Nanobody recognition of a putative acyl carrier protein

The target is a putative acyl carrier protein from Spiroplasma.

Target sequence: MNILEEIKKVFHENGIKQNITMDTVFKDLGIDSLDLMDLVIIAEKKLNVRIPDDKLMDINKVSDLVAIIEELKK

Starting nanobody, numbered sequentially along the chain: QVQLVESGGGLVQAGGSLRLSCGASGTDISVLAMGWYRQASGKQRELVASILSDGYINYADSVKGRFTISRDNAKNTVYLQMNSLKPEDTAVYYCKALIRRGYDSHHYWGQGTQVTVSS

Predicted structure:
Amino acid sequence: MNILEEIKKVFHENGIKQNITMDTVFKDLGIDSLDLMDLVIIAEKKLNVRIPDDKLMDINKVSDLVAIIEELKK
Amino acid sequence: QVQLVESGGGLVQAGGSLRLSCGASGTDISVLAMGWYRQASGKQRELVASILSDGYINYADSVKGRFTISRDNAKNTVYLQMNSLKPEDTAVYYCKALIRRGYDSHHYWGQGTQVTVSS
Repeated sequence: MNILEEIKKVFHENGIKQNITMDTVFKDLGIDSLDLMDLVIIAEKKLNVRIPDDKLMDINKVSDLVAIIEELKK
Repeated sequence: QVQLVESGGGLVQAGGSLRLSCGASGTDISVLAMGWYRQASGKQRELVASILSDGYINYADSVKGRFTISRDNAKNTVYLQMNSLKPEDTAVYYCKALIRRGYDSHHYWGQGTQVTVSS
């Protein structure tokens, strides 16, 4: 499973047209914070993980999200 | 079942103030984010203000300095203090919340509350 590629699919399927890499800062995608949380929840469900609520607030860039999901998948 | 209850709208003269509130209720809910959107007649719905559970806040440029969003975490309630109101602020204001209940997460919308600012 390539977690970055799955995150890219979720975001692209939900209207984000920008290129997404490990260095992407979510704020730079031009979406509001509620939309970001919705996208993260969709990715959470697709990847079959449950991100702790306190860690959701620490997600600022794509690499943050990838790292959390990789740890949860261990 | 999760419910969002909005209140505080109404008619006010330009330059006046209103305070909107939106409470989220339900058993074993965790409210991750709440915010306000508005839709003027004939226009698209737009974000006004949002607040995350950690206190991070965003405002639309058109309301910065006039509107203040705040949150009472104990009540799962968000407030929008609207000062220096202008006729162009006239719209239906909608509360939106991202809510977790167990392992499920959903966005919820309130029913909307009308704000009318007369000149």

All structures and binding effects described here are computed estimates that only experiments could confirm.

Design 1. The CDR2 mutations L52D and Y56D give a design that ranks lower than the starting nanobody. Originally, binder L52 rests against target S33, and binder Y56 grazes target K27. The variant cannot be placed reliably on the target, so its contacts offer no explanation, though replacing two largely nonpolar side chains with carboxylates plausibly costs packing. The starting sequence remains the current lead.

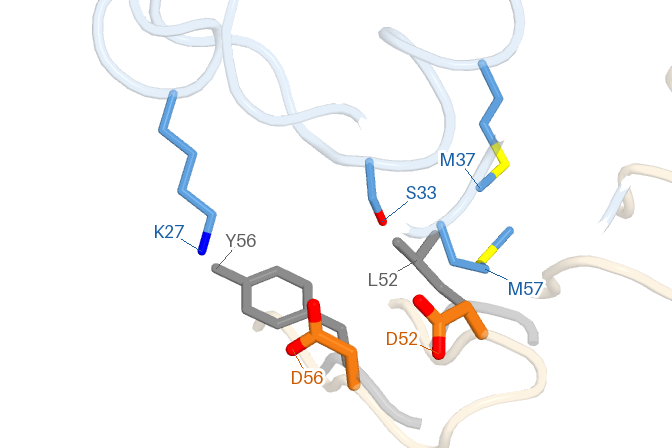
L52D and Y56D are shown with target K27, S33, M37 and M57, with old side chains gray, new ones orange and target residues blue. Dashes in these pictures mark polar contacts in a single prediction; the text counts only contacts that most of the models share.

Design 2. Combining L32F in CDR1 with G55S in CDR2 brings a large predicted gain. Binder F32 lies against target D53, as the leucine did, while binder S55 comes just within reach of target M57 and N60. The pose shifts, and binder A33, S50 and L52 form new interactions with target S33 as some packing on target L34 is lost. This reseating may matter more than either side chain's own contacts. Both mutations enter the current lead.

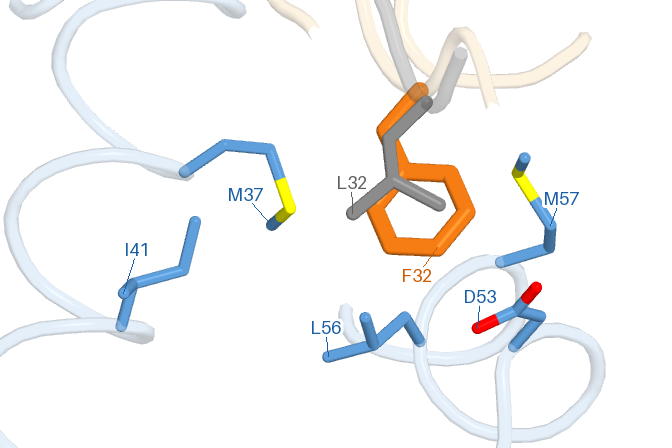
L32F is shown with target M37, I41, D53, L56 and M57.

Design 3. G102D and S105Y, both in CDR3, are predicted to weaken binding. Binder position 105 trades a hydrogen bond to target D38 for one to E44 and packing against target I41 and E44. Binder D102 finds no lasting partner, although the glycine lay near target R50. Elsewhere, binder Y37 loses its hydrogen bond to target D32 and binder L98 leaves target L34, which may offset the tyrosine's new contacts. Neither mutation is kept.

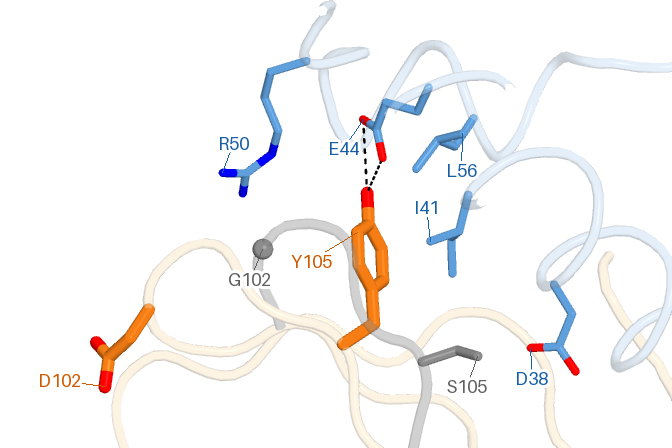
S105Y and G102D appear beside target D38, I41, E44 and R50.

Design 4. With S55T and R100Q, predicted binding is reduced. Binder R100 forms salt bridges with target E44 and D53 and a hydrogen bond to the backbone of target I51, despite the nearby positive charge of target R50. Neutral glutamine only skims this region, and the pose shifts. Binder position 55 makes marginal contact either way, so the missing arginine is the likelier cause. The current lead stands.

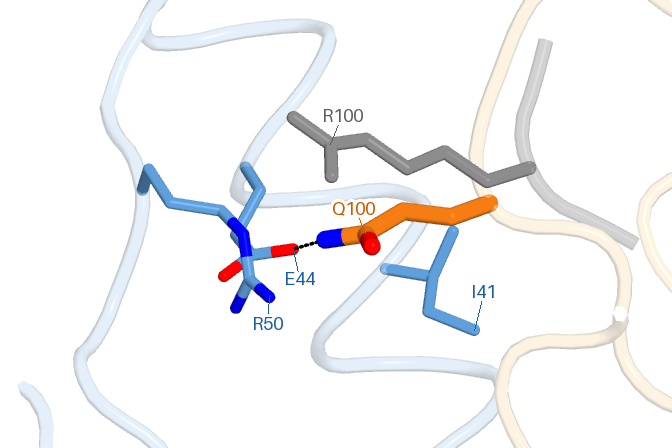
R100Q is shown near target I41, E44 and R50, with the old binder laid onto the new pose.

Design 5. The reversion F32L, together with A33T, ranks higher than the current lead. Binder T33 keeps the alanine's packing against target S33 and L34, reaches target M37 and adds a hydrogen bond to target S33. With both a hydroxyl and a methyl group, threonine seems suited to this mixed surface. Binder L32 now meets nonpolar target M37 and L56, whereas the phenylalanine lay against charged D53. Both mutations are carried forward alongside G55S.

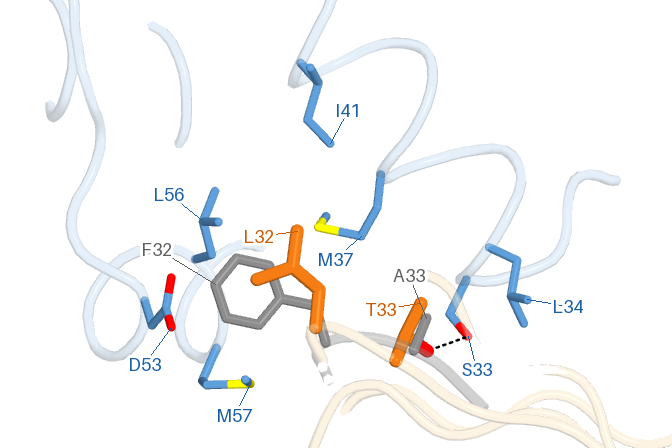
A33T and F32L are drawn with target S33, L34, M37, D53 and L56.

Design 6. A large predicted loss follows L32V and L98N. The shorter binder V32 no longer reaches target M37 and L56. Binder N98 forms a hydrogen bond to the backbone of target L34 but gives up the leucine's packing on target L34 and M37, and binder T33 loses its bond to target S33. One new polar contact probably cannot repay so much lost hydrophobic burial, and the pair is discarded.

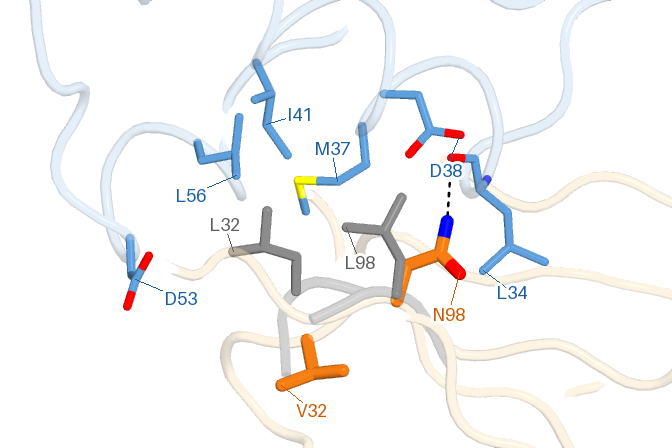
L98N and L32V are shown with target L34, M37, D38 and L56.

Design 7. The design carrying L98Y and Y103S ranks lower. Binder Y98 retains contact with target L34 and M37, extends to I41 and hydrogen-bonds to target D38. Binder S103, however, only brushes target R50, whereas the tyrosine covered target E44, K45 and V49 and bonded to the V49 backbone. Losing that ring may outweigh the additions at position 98, though the two effects are not separated. Neither mutation is retained.

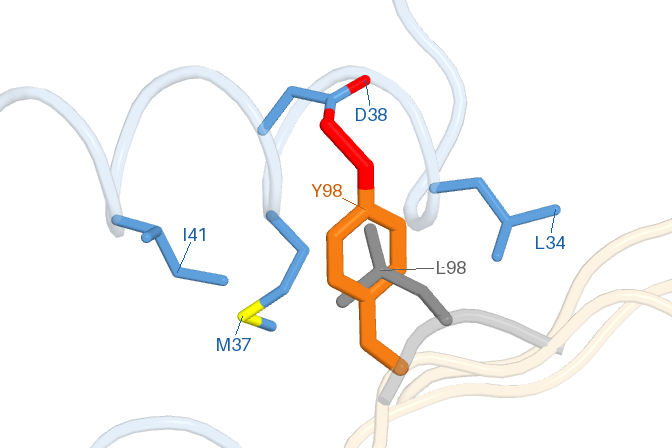
L98Y appears with target L34, M37, D38 and I41.

Design 8. S30R and M34W in CDR1 are predicted to strengthen binding. At binder position 30, a hydrogen bond to target D53 becomes a salt bridge. Binder W34, like the methionine before it, has only glancing contact with target S33 and L34. Charge pairing is the more visible explanation, although the tryptophan could act by supporting the loop from within. Both mutations join the current lead.

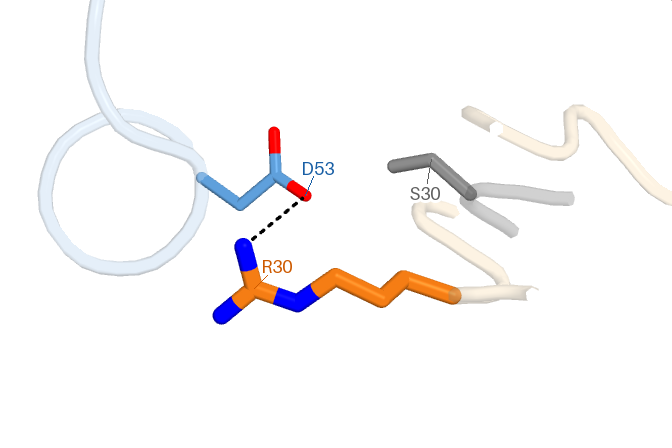
S30R is shown beside target D53.

Design 9. Predicted binding is sharply reduced by L52F with S105L. Both side chains touch more of the target: binder F52 adds target S33 and L56 to M37 and M57, and binder L105 meets target M37, D38 and I41, where serine hardly reached. Yet binder T33 parts from target M37, and binder S50 loses its bond to the target S33 backbone. The extra bulk may unseat neighbouring residues. The current lead is unchanged.

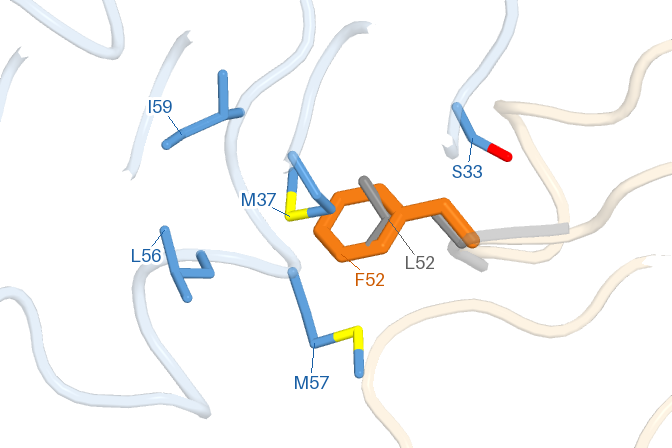
L52F is drawn among target S33, M37, L56, M57 and I59.

Design 10. The combination of L52M, S53W and K96F ranks far lower. Binder M52 keeps target M37 but releases M57, which binder W53 now contacts more fully than the serine did. Binder F96 rests on target L34, as the lysine did. Binder T33 and S50 each lose a hydrogen bond to target S33, suggesting that the larger residues disturb the fit there. All three mutations are dropped.

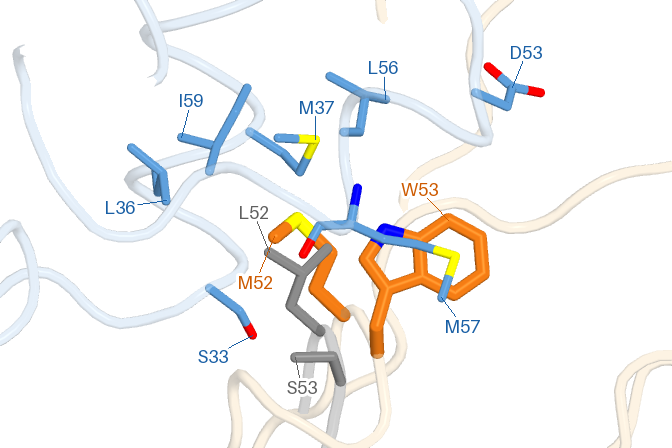
L52M and S53W are shown with target S33, M37, L56 and M57.

Design 11. L32F, G35L and G102S together produce a large predicted loss. In the current lead, binder L32 sits against target M37 and L56, while binder G35 and G102 lightly touch target L34 and R50, respectively. No dependable pose emerges for the variant, leaving the cause open. Phenylalanine at binder position 32 accompanies a gain in design 2, so it is not unfavorable in every setting. None of these mutations is kept.

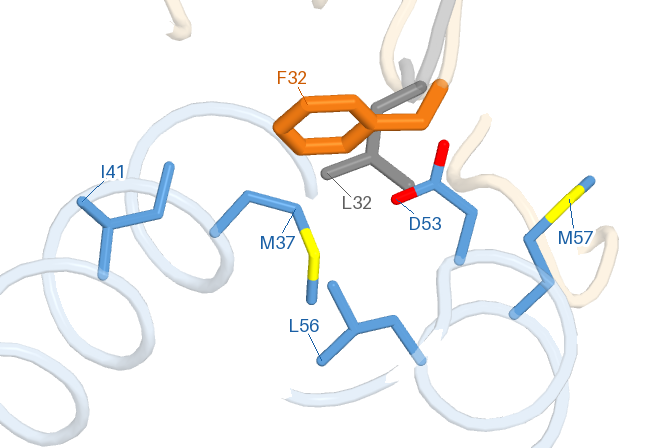
L32F is shown near target M37, D53 and L56, with the variant laid onto the earlier design's pose.

Design 12. With D28S, N58M and D104E, predicted binding is improved. Binder N58 had hydrogen bonds to the backbone of target I31 and S33; methionine instead lies along target K27, G30 and I31, where its flexible chain may follow the surface well. Binder position 28 has no persistent contact before or after, and binder E104 only grazes target I41. N58M is thus the likeliest contributor, though it is not tested alone. All three pass into the current lead.

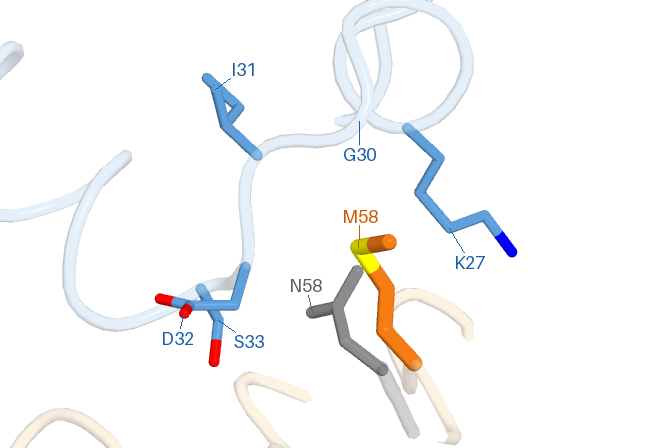
N58M appears with target K27, G30, I31, D32 and S33.

Design 13. T33A paired with S105Y is predicted to weaken binding greatly. Binder A33 still touches target S33 and L34 but lacks the threonine's hydrogen bond and its reach to target M37. Binder Y105 again exchanges a bond to target D38 for one to E44. Read alongside design 5, this supports a role for the threonine, although S105Y also features in the loss in design 3. Both mutations are set aside.

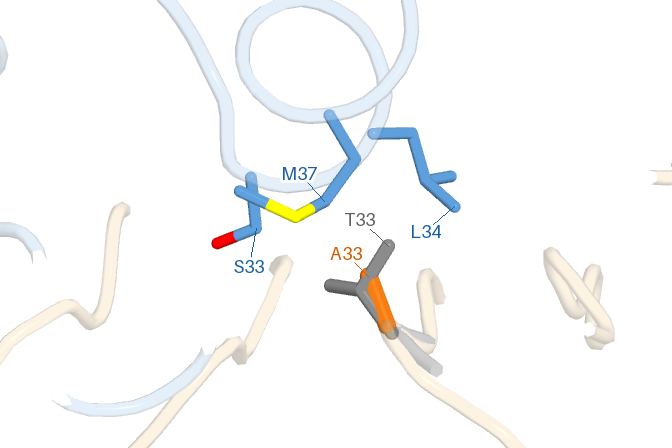
T33A is shown with target S33, L34 and M37.

Design 14. I51V and Y56L yield a predicted loss. Binder position 51 bonds to target S33 through its backbone, and valine preserves that link. Binder Y56, by now settled against target F26, K27, S33 and L36, also hydrogen-bonds to the backbone of target K27 and I31. Leucine has neither ring nor hydroxyl and makes only faint contact, which probably explains the result. The current lead stays in place.

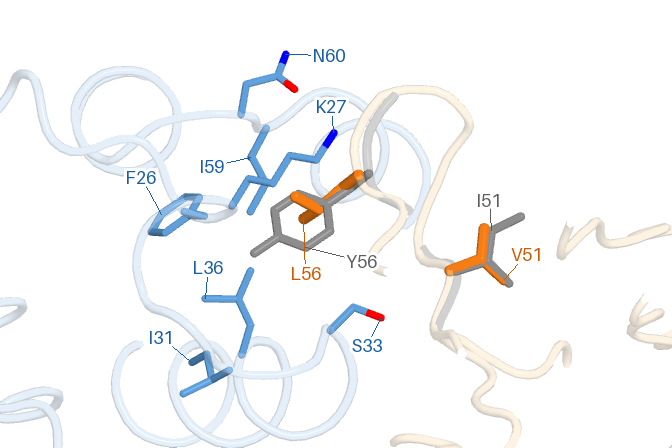
Y56L and I51V are drawn with target F26, K27, I31, S33 and L36.

Design 15. The variant with L52S and L98I ranks far lower. Binder S52 keeps contact with target M57 but loses M37, while binder I98 adds target M37 to L34. Binder T33 and S50 each lose a hydrogen bond to target S33. Since larger and smaller residues at binder position 52 both accompany such disruption, leucine's particular shape may help seat this region. Neither mutation is adopted.

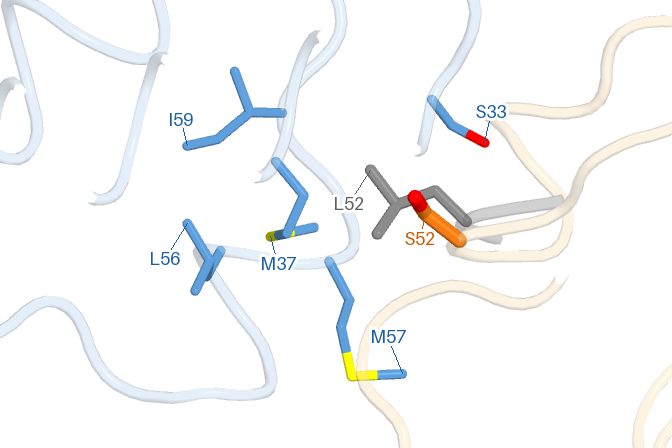
L52S is shown among target S33, M37, L56, M57 and I59.

Design 16. Predicted binding is reduced when G35I accompanies L52I. Binder I35 presses against target L34, which the glycine scarcely reached, and binder I52 adds target S33 to M37 and M57. Even so, binder T33 and S50 again lose hydrogen bonds to target S33, and binder L32 leaves target M37. Side chains branched close to the backbone may alter the spacing those interactions need. The pair is not carried forward.

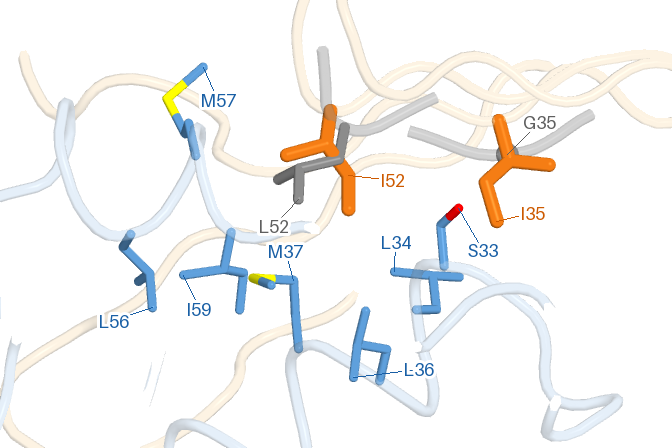
L52I and G35I appear with target S33, L34, M37 and M57.

Design 17. S50T, R100S and G102R are predicted to weaken binding markedly. In the current lead, binder S50 hydrogen-bonds to target S33, binder R100 bridges target E44 and D53, and binder G102 lies near target R50. The variant's pose is too uncertain for its contacts to be read. Lost salt bridges and repulsion between the new arginine and target R50 are possible causes. The current lead is retained.

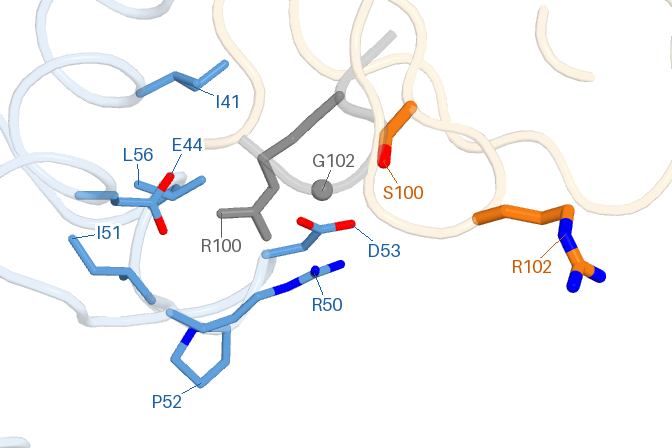
R100S and G102R are shown near target E44, R50, I51 and D53, with the variant laid onto the earlier design's pose.

Design 18. Y56L combined with Y103E gives a large predicted loss. Binder L56 still meets target F26 and K27 but lacks the tyrosine's hydrogen bonds. Binder E103 makes no sustained contact where the ring had covered target E44, K45 and V49, perhaps partly because E44 repels it. The loss exceeds that in design 14, which shares Y56L, suggesting that binder Y103 matters in its own right. Neither mutation is kept.

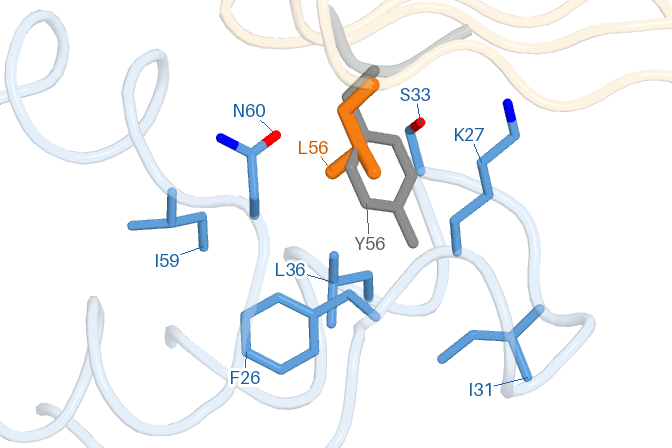
Y56L is drawn with target F26, K27, I31, S33 and L36.

The best design overall is design 12, which ranks far higher than the start and has a confidently predicted interface. It carries D28S, S30R, A33T, M34W, G55S, N58M and D104E.

Final sequence: QVQLVESGGGLVQAGGSLRLSCGASGTSIRVLTWGWYRQASGKQRELVASILSDSYIMYADSVKGRFTISRDNAKNTVYLQMNSLKPEDTAVYYCKALIRRGYESHHYWGQGTQVTVSS

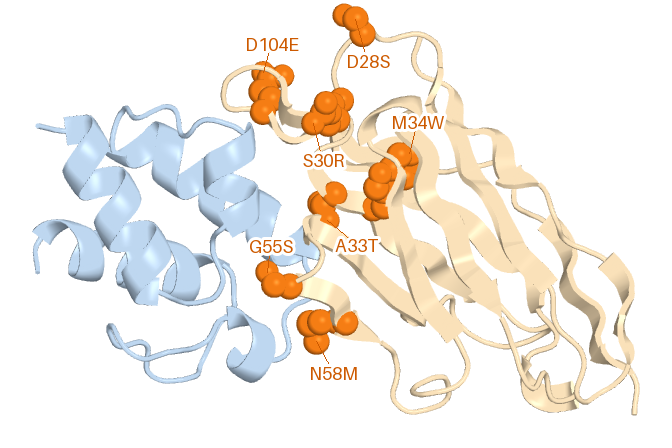
The whole final complex is shown with the target pale blue, the binder pale orange and the side chains that differ from the start as orange spheres.

The predictions favor a binder that combines hydrogen bonds to target S33 with close-fitting nonpolar cover over target L34, M37, L56 and M57. The small hydroxyl-bearing binder residues T33 and S50, with the backbone of binder position 51, supply the bonds, while leucines at binder positions 32, 52 and 98 supply much of the cover.

Around this core, the predictions favor tyrosines at binder positions 56 and 103, each of which both packs against the target and bonds to its backbone. A flexible methionine at binder position 58 suits target K27, G30 and I31, and serines at binder positions 55 and 105 bond to target N60 and D38, respectively. Arginine at binder position 100 pairs with acidic target E44 and D53, and a second arginine at position 30 may help.

Designs fare worse when they remove binder R100 or either of those tyrosines, replace binder L52 or L98, or enlarge binder positions 35 and 105, although every such change is made in combination with others. Extra contacts at one side chain tend to bring no predicted benefit when the hydrogen bonds around target S33 are lost in exchange.